# A nanobody against ketohydroxyglutarate aldolase

The target was ketohydroxyglutarate aldolase from Actinokineospora.

Target sequence: MSEDPVERVLVVLADSGLARLPEVVAGLEAAGLRVDEVLDSVGVISGAVAVDAVSALAEVDGVEAIEPITTFQLPEPGSDVQ

Starting nanobody, numbered sequentially along the chain: QVQLVETGGGLVQAGGSLRLSCAASGRTSDLLLMAWFRQAPGTEREFVALIFALGTIKYADSVKGRFVISRDNDKNMAYLQMNSLKSEDTAIYYCGALVLIYENPGEGVKLELYWGQGTQVTVSS

This is the structural model for those sequences.
């Protein structure tokens, strides 16, 4: 965990990306994503990426969106104290 | 753990509408998204729609413009409004939820996908 600042993300795949999943995964890895899980049943890839490389992930062909990992109950400032 | 219960399935004429509901209970503070899938006999389970915690929505091409996913933040509920139903929409509809599972500091995140029992939707001509 002493690496450069990273962001944990969910990569949302376009339907065209699901049809070409191996190519999209390779493109994401080339753009700097460390892939944790490929959840093809929901069309989502989880992973970590350097903060300054997040924009490159969004440009990979077959990616619809990049979502930060969050829950339905969003953390408030200071909520991680407790 | 997270438990998911679907309601709202049934028999409907082609061109009609149904609204499915999915109630999530248990450890819901770690839910990242809720989703709907469907499975017709002799086929693989097929993605229908999902909604992220921040409200981003994705639909399968086959349902765009006809189905609407939504959620109720206060109740951990997801809904699927299904309009202009066709016979090919006949399937068991499953609610899914992707949950953050935290193992140890310093390791990556782990995710678990939970499923409900399913609710039958039958579209007749």
């Amino acid at each position: 965990m002493s690496e450069d600042p990273v962001e944990r993300v969910l990569v949302v795949l376009a339907d065209s990306g699901l049809a070409r999943l191996p190519e999209v995964v390779a493109g994401l890895e080339a753009a700097g994503l460390r892939v944790d899980e490929v959840l093809d049943s929901v069309g989502v890839i989880s992973g970590a990426v350097a903060v300054d490389a997040v924009s490159a992930l969004a440009e990979v062909d077959g990616v619809e969106a990049i979502e930060p990992i969050t829950t339905f109950q969003l953390p408030e400032p200071g909520s991680d104290v407790q | 753990q997270v438990q998911l219960v679907e309601t709202g399935g049934g028999l409907v004429q082609a061109g009609g509408s149904l609204r499915l509901s999915c109630a999530a209970s248990g450890r819901t503070s770690d839910l990242l998204l809720m989703a709907w899938f469907r499975q017709a006999p002799g086929t693989e389970r097929e993605f229908v729609a999902l909604i992220f915690a921040l409200g981003t929505i994705k639909y399968a091409d086959s349902v765009k413009g006809r189905f609407v996913i939504s959620r109720d933040n206060d109740k951990n509920m997801a809904y699927l409004q299904m309009n202009s139903l066709k016979s090919e929409d006949t399937a068991i509809y499953y609610c899914g939820a992707l949950v953050l599972i935290y193992e140890n500091p310093g390791e990556g995140v782990k995710l678990e996908l939970y499923w409900g029992q399913g609710t039958q939707v039958t579209v007749s001509s």

All structures and outcomes described here came from computation, and none was measured in an experiment.

## CDR1 and the target's surface around T70

The first mutant, S29R+L31F+Y59L, left predicted binding unchanged. In CDR1, R29 only grazed target V81, and F31 found no stable partner. CDR2 position 59 gave up a faint contact with target D15, and the pose shifted. The starting design remained the template, the best design so far and the parent of the next mutant.

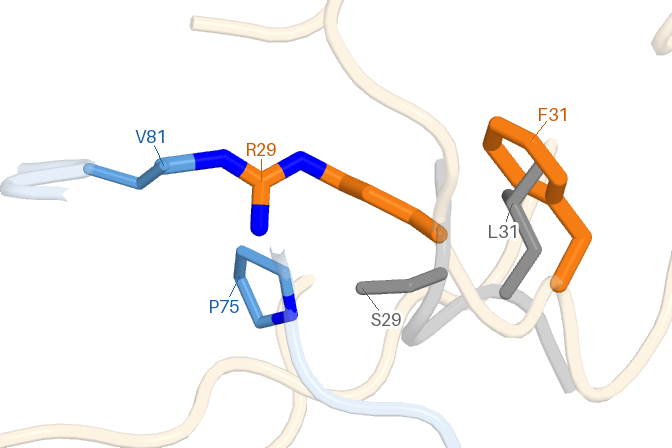
S29R and L31F near target P75 and V81, with the old binder laid onto the new pose; old side chains are gray, new ones orange and target residues blue. Dashes in these pictures mark polar contacts in a single prediction; the text counts only contacts that most of the models share.

S29E+L32Q+E103A was a better predicted binder and became the template. Q32 kept leucine's packing against target L10 and I69 and added a hydrogen bond to the backbone of T70. Glutamine can do both because its amide sits on a short nonpolar stem. Positions 29 and 103 had no lasting contacts, while binder K110 gained a salt bridge to target E37. The new hydrogen bond plausibly helped, though it was not tested alone.

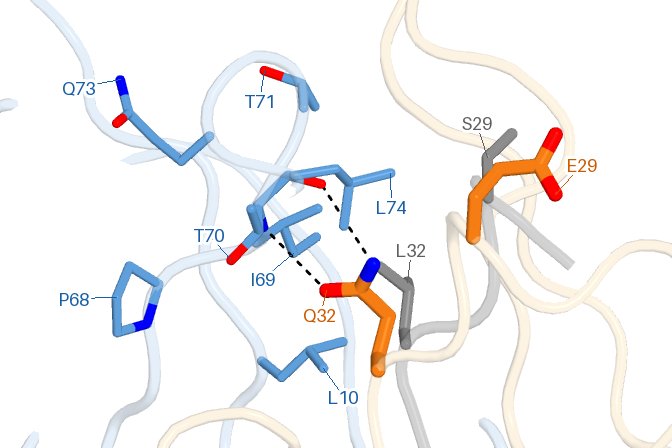
L32Q and S29E with target L10, I69 and T70.

## CDR3 and the sheet around target L39

L111E was predicted to be severely damaging. In CDR3, leucine had rested on target L39 and made a backbone hydrogen bond to E37. Glutamate lost both, and although it reached target R8 and S46, it lay close to the like charge of E37. The pose shifted. Apparently a salt bridge and a hydrogen bond could not pay for placing a charge on this largely nonpolar patch.

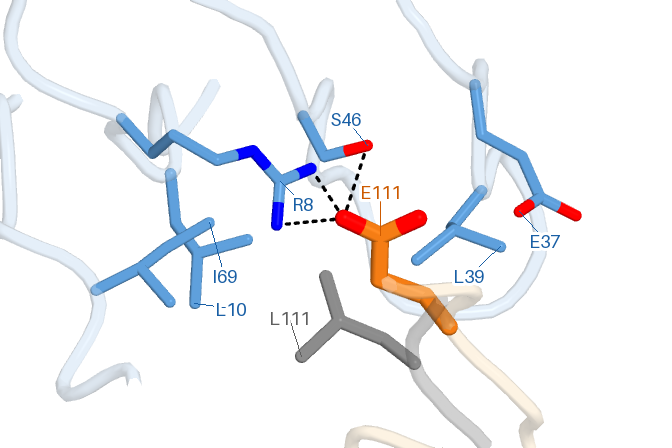
L111E among target R8, E37, L39 and S46.

The calculation disfavored L33I+L50F+L54P+L98I. I33 reached target L10, F50 covered V42 and V44, and I98 exchanged L10 for V44 while keeping L39. P54 lost leucine's packing on target P68. Added hydrophobic contacts did not ensure a better result, and the cost could not be assigned to one mutation.

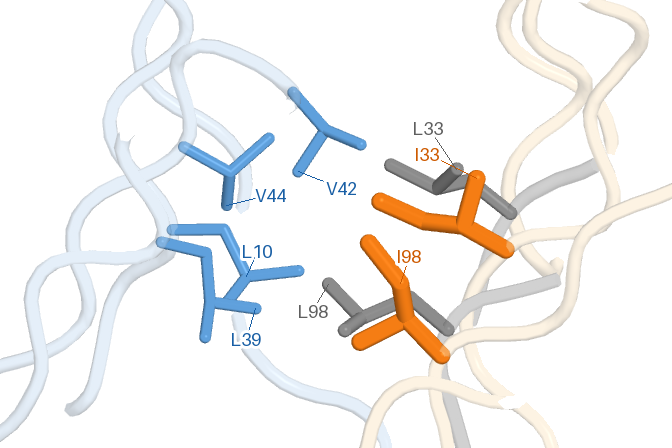
L98I and L33I with target L10, L39, V42 and V44.

L111F alone was predicted to be tolerated, with no gain, and was not retained. The ring kept the contact with target L39 and extended to L10, S46 and I69, while the backbone bond to E37 survived. The patch evidently had room for a larger hydrophobe.

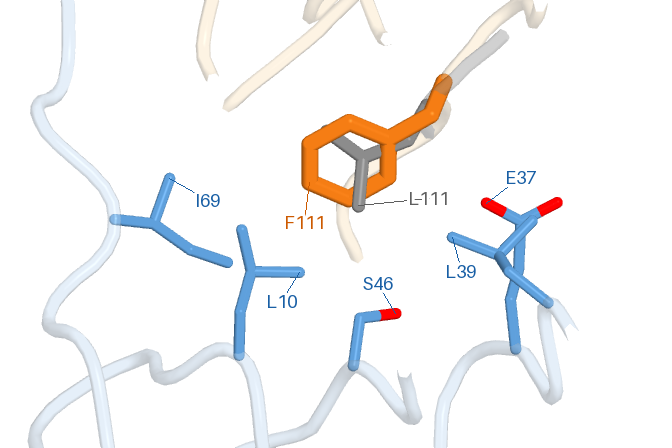
L111F against target L10, L39, S46 and I69.

With L54V+N104K+L111F, predicted binding was again unchanged. F111 made the same broad contacts, but V54 no longer lay on target P68, and K104 lacked the backbone hydrogen bond that N104 had made to target R8. The template stayed as it was.

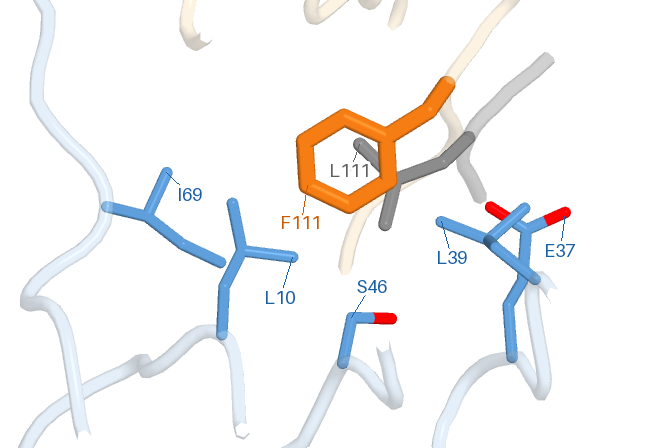
L111F with target L10, E37, L39, S46 and I69.

Q32L+Y102G+G106Y+L111Y was a poorer predicted binder. L32 kept target L10 but lost I69 and the bond to T70. In a shifted pose, Y111 touched target S46 and I69 but left L39 and E37. Positions 102 and 106 had no stable partners before or after, so the losses at 32 and 111 were the more visible suspects.

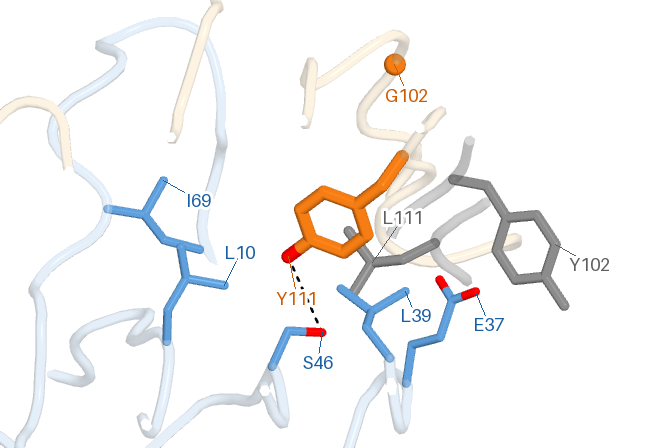
L111Y and Y102G, shown with target L10, L39, S46 and I69.

## The loop around target T71

L100V was predicted to be advantageous and was carried forward. This CDR3 leucine had touched target I69 and T71, whereas valine touched only T71. At the same time, binder E29 settled against target F72, and D30 packed against and hydrogen-bonded to T71. The shorter side chain may have let CDR1 approach the target loop.

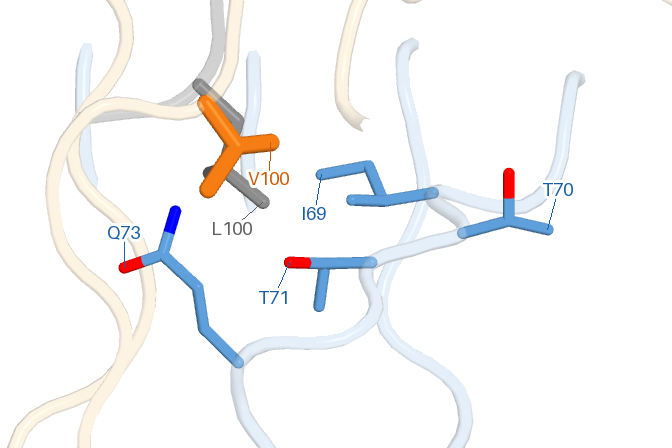
L100V beside target I69 and T71.

V100I reduced predicted binding. Isoleucine met target I69 instead of T71, and two other contacts disappeared: binder V109 with target I69, and binder L111 with target L10. Isoleucine is β-branched like valine, so branching alone did not explain valine's advantage. Its smaller size probably mattered, and V100 stayed.

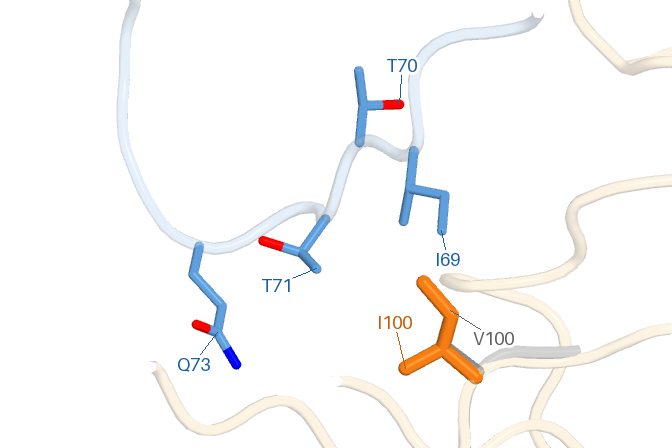
V100I beside target I69 and T71.

## CDR2 near target D15, and the CDR3 periphery

K58A+I101V+N104E+L111I was strongly disfavored by the calculation. In CDR2, K58 had formed a salt bridge with target D15 and a hydrogen bond to the backbone of L13, and alanine could make neither. I111 kept target L39 but lost L10 and the backbone bond to E37. CDR1 also lost contacts with target T71 and F72. Positions 101 and 104 had contributed little direct contact.

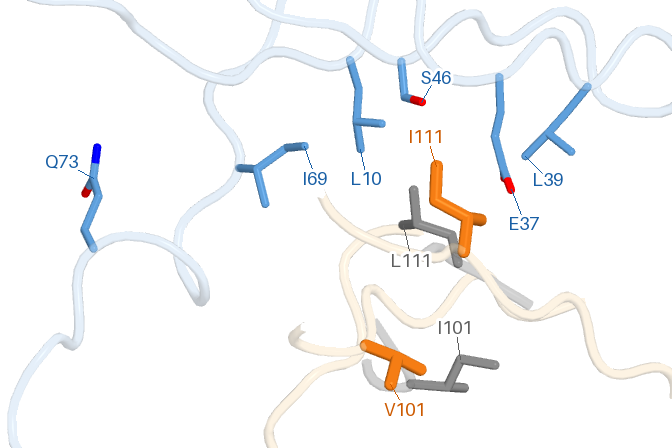
L111I and I101V, shown with target L10, E37, L39 and Q73.

Predicted binding improved with L54S+K58R+G108P, which became the template. R58 preserved lysine's bonds to target D15 and L13, added a hydrogen bond to the backbone of V42, and packed along V12 and L13. Its guanidinium group can donate hydrogen bonds in several directions, which suits a carboxylate near exposed backbone carbonyls. S54 traded packing on target P68 for a hydrogen bond to E67, and P108 rested on target D36. Any of the three could have contributed.

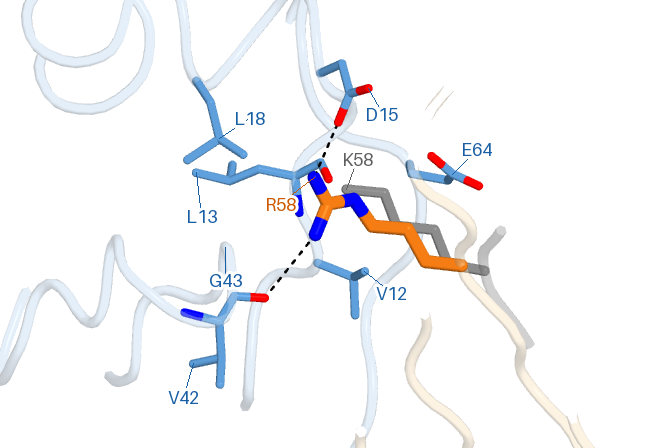
K58R with target V12, L13, D15 and V42.

R58I+P105E+G106I was predicted to be damaging. Isoleucine packed against target V12 and E64 but could not replace arginine's salt bridge or hydrogen bonds. E105 gained a backbone bond to target R8, and I106 only brushed R8 and R34. The result suggested that nonpolar contact alone was insufficient at position 58.

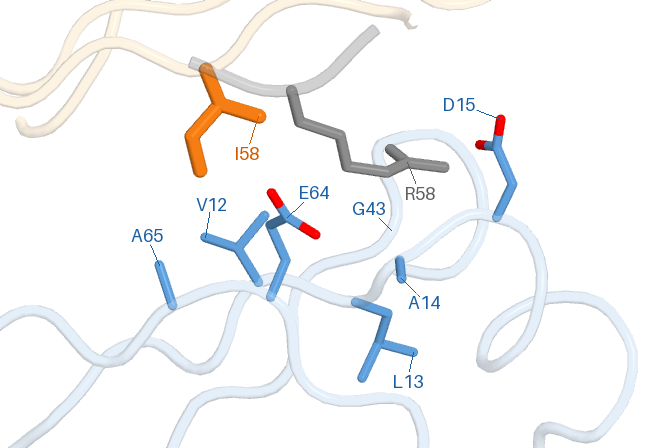
R58I near target V12, L13, D15 and E64.

P105A made no clear difference to predicted binding and was not kept. Both residues merely skimmed target R8, consistent with a peripheral position. The salt bridge from binder K110 to target E37 vanished without evident cost, suggesting that it was dispensable.

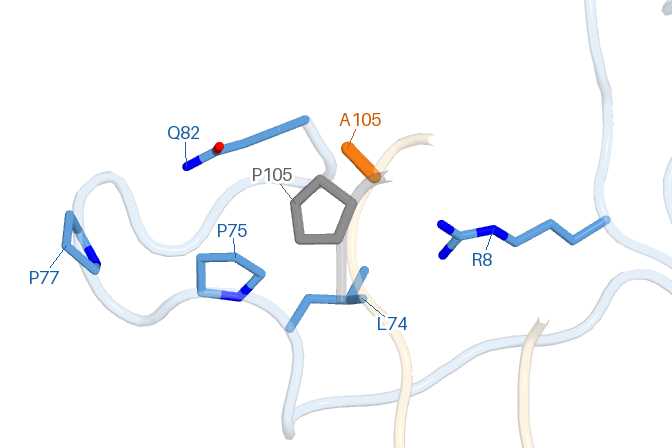
P105A near target R8 and P75.

R58K+Y102F+L111A was a much poorer predicted binder. Lysine retained the bonds to target D15 and L13 but lost the one to V42. A111 kept its backbone bond to target E37 but was too short to cover L39. F102 gained packing on target R8, I69 and T71, which apparently could not offset the losses.

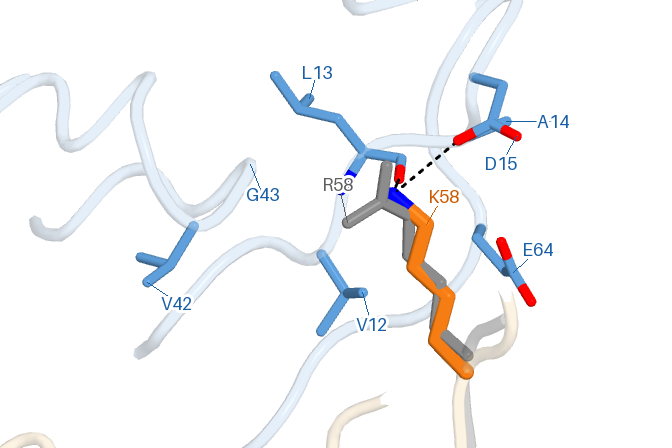
R58K with target L13, D15, V42 and E64.

Q32T+R58D+V109Y sharply reduced predicted binding. D58 lost the salt bridge and hydrogen bonds and brought a negative charge close to target E64. The shorter T32 lost the bond to target T70. Y109 added T71 to its contact with target R8, but the pose shifted and binder D30 lost its hold on target T71 and F72. Charge repulsion was a likely contributor, though not an isolated one.

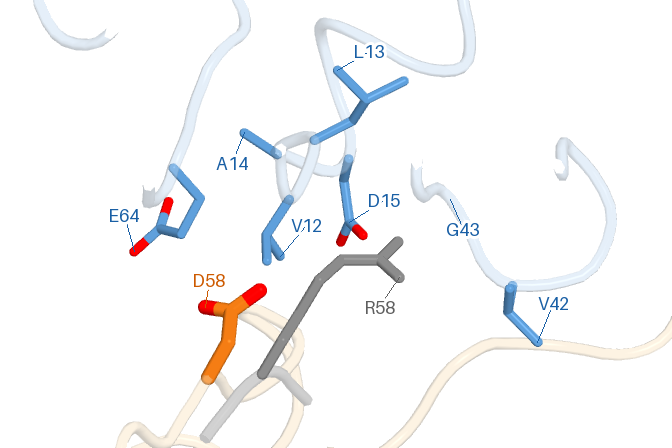
R58D near target V12, D15 and E64.

## The hydrophobic face and its borders

The calculation favored Y59I+I101L+Y102S+L111F, and it became the template. F111 again spanned target L10, L39, S46 and I69, this time without the backbone bond to E37. None of the other three new residues held a stable contact, but binder A103 now packed on target T71 and made a backbone bond to R8, and binder L50 met target V42. Because L111F had been neutral on an earlier template, the gain may have depended on its new surroundings, perhaps a resettled CDR3.

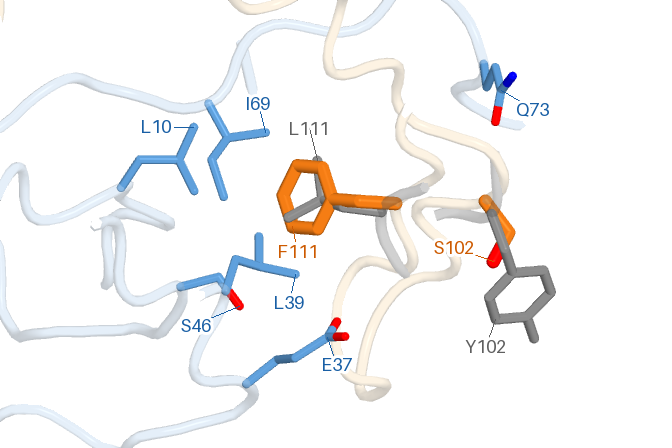
L111F and Y102S, shown with target L10, L39, I69 and Q73.

L50I lowered predicted binding. Both isomers packed on target V42 from CDR2. Elsewhere, binder F52 gained target V44 while binder Q32 lost target L10. These small changes did not clearly explain the result, and leucine was retained.

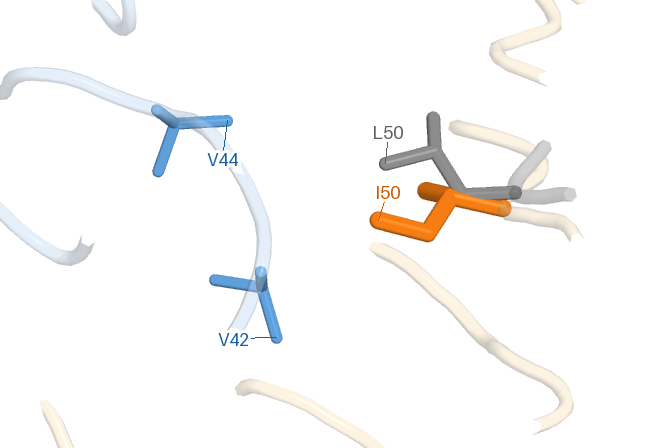
L50I beside target V42 and V44.

D30P+R58K+P108L was predicted to be highly damaging. P30 lay against target F72 but lost the packing on T71 and the hydrogen bond to the F72 backbone. Lysine again failed to bond to target V42, and binder L50 lost contact with that residue too. L108 touched target D36 as proline had, so the visible losses centered on positions 30 and 58.

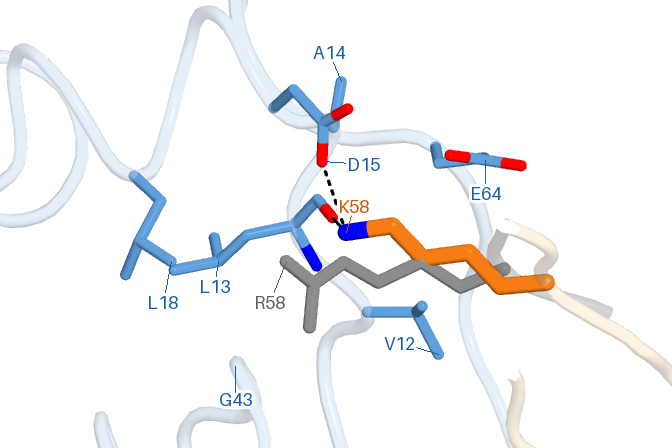
R58K with target V12, L13, D15 and E64.

L33T+F52G+I57P+F111Y was heavily disfavored by the calculation. Glycine removed the CDR2 ring that had covered target V12, L10 and E67, probably leaving a gap. Y111 kept target L10, L39 and S46 but lost I69, and CDR1 lost contacts with target T70 and F72. Positions 33 and 57 were marginal contacts before and after. The template was kept.

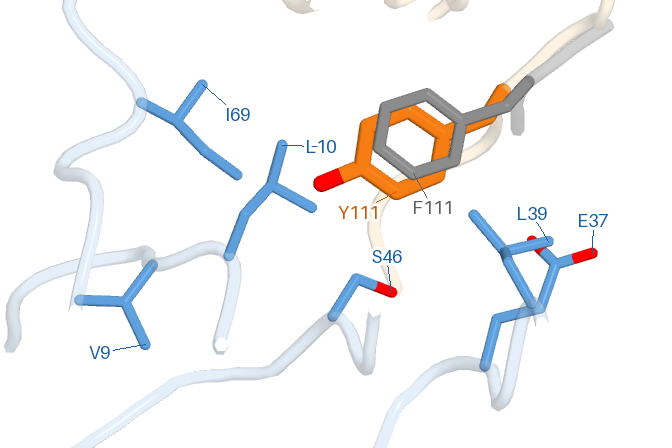
F111Y with target L10, L39, S46 and I69.

## The assembled interface

The best design combined S29E+L32Q+L54S+K58R+Y59I+L100V+I101L+Y102S+E103A+G108P+L111F. It was a far better predicted binder than the starting nanobody, and its interface was modelled with confidence.

Final sequence: QVQLVETGGGLVQAGGSLRLSCAASGRTEDLQLMAWFRQAPGTEREFVALIFASGTIRIADSVKGRFVISRDNDKNMAYLQMNSLKSEDTAIYYCGALVVLSANPGEPVKFELYWGQGTQVTVSS

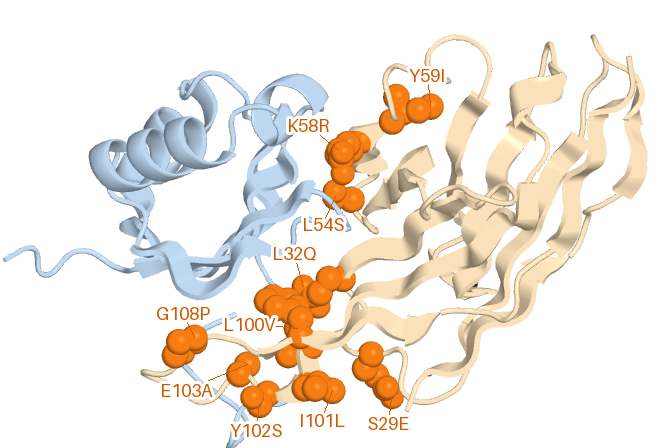
The final complex, with the target pale blue, the binder pale orange and side chains that differ from the start as orange spheres.

## What this target wants

The predictions favored nonpolar cover for target L10, V12, L39, V42 and I69. Binder F52 and F111 supplied broad rings, supported by F37, L50, L98 and L113. Leucine or phenylalanine suited position 111, leucine outperformed isoleucine at 50, and valine outperformed both at 100, beside target T71.

Around this face, the calculation preferred polar groups with specific partners. Arginine at 58 joined target D15 to a network of backbone hydrogen bonds with L13 and V42. Binder S54 and T56 bonded to target E67, while Q32 and D30 bonded to the backbone of target T70 and F72. These preferences rested largely on combined mutants, so their individual weights remained uncertain.

The clearest thing to avoid, according to the predictions, was an acidic residue at 111. Mutants with alanine, isoleucine or tyrosine there also fared poorly, as did those that replaced R58, Q32 or D30 or removed the F52 ring, although all carried other mutations. Extra contacts alone were an unreliable guide, and the favored designs combined a well-fitted hydrophobic center with hydrogen bonds along its edges.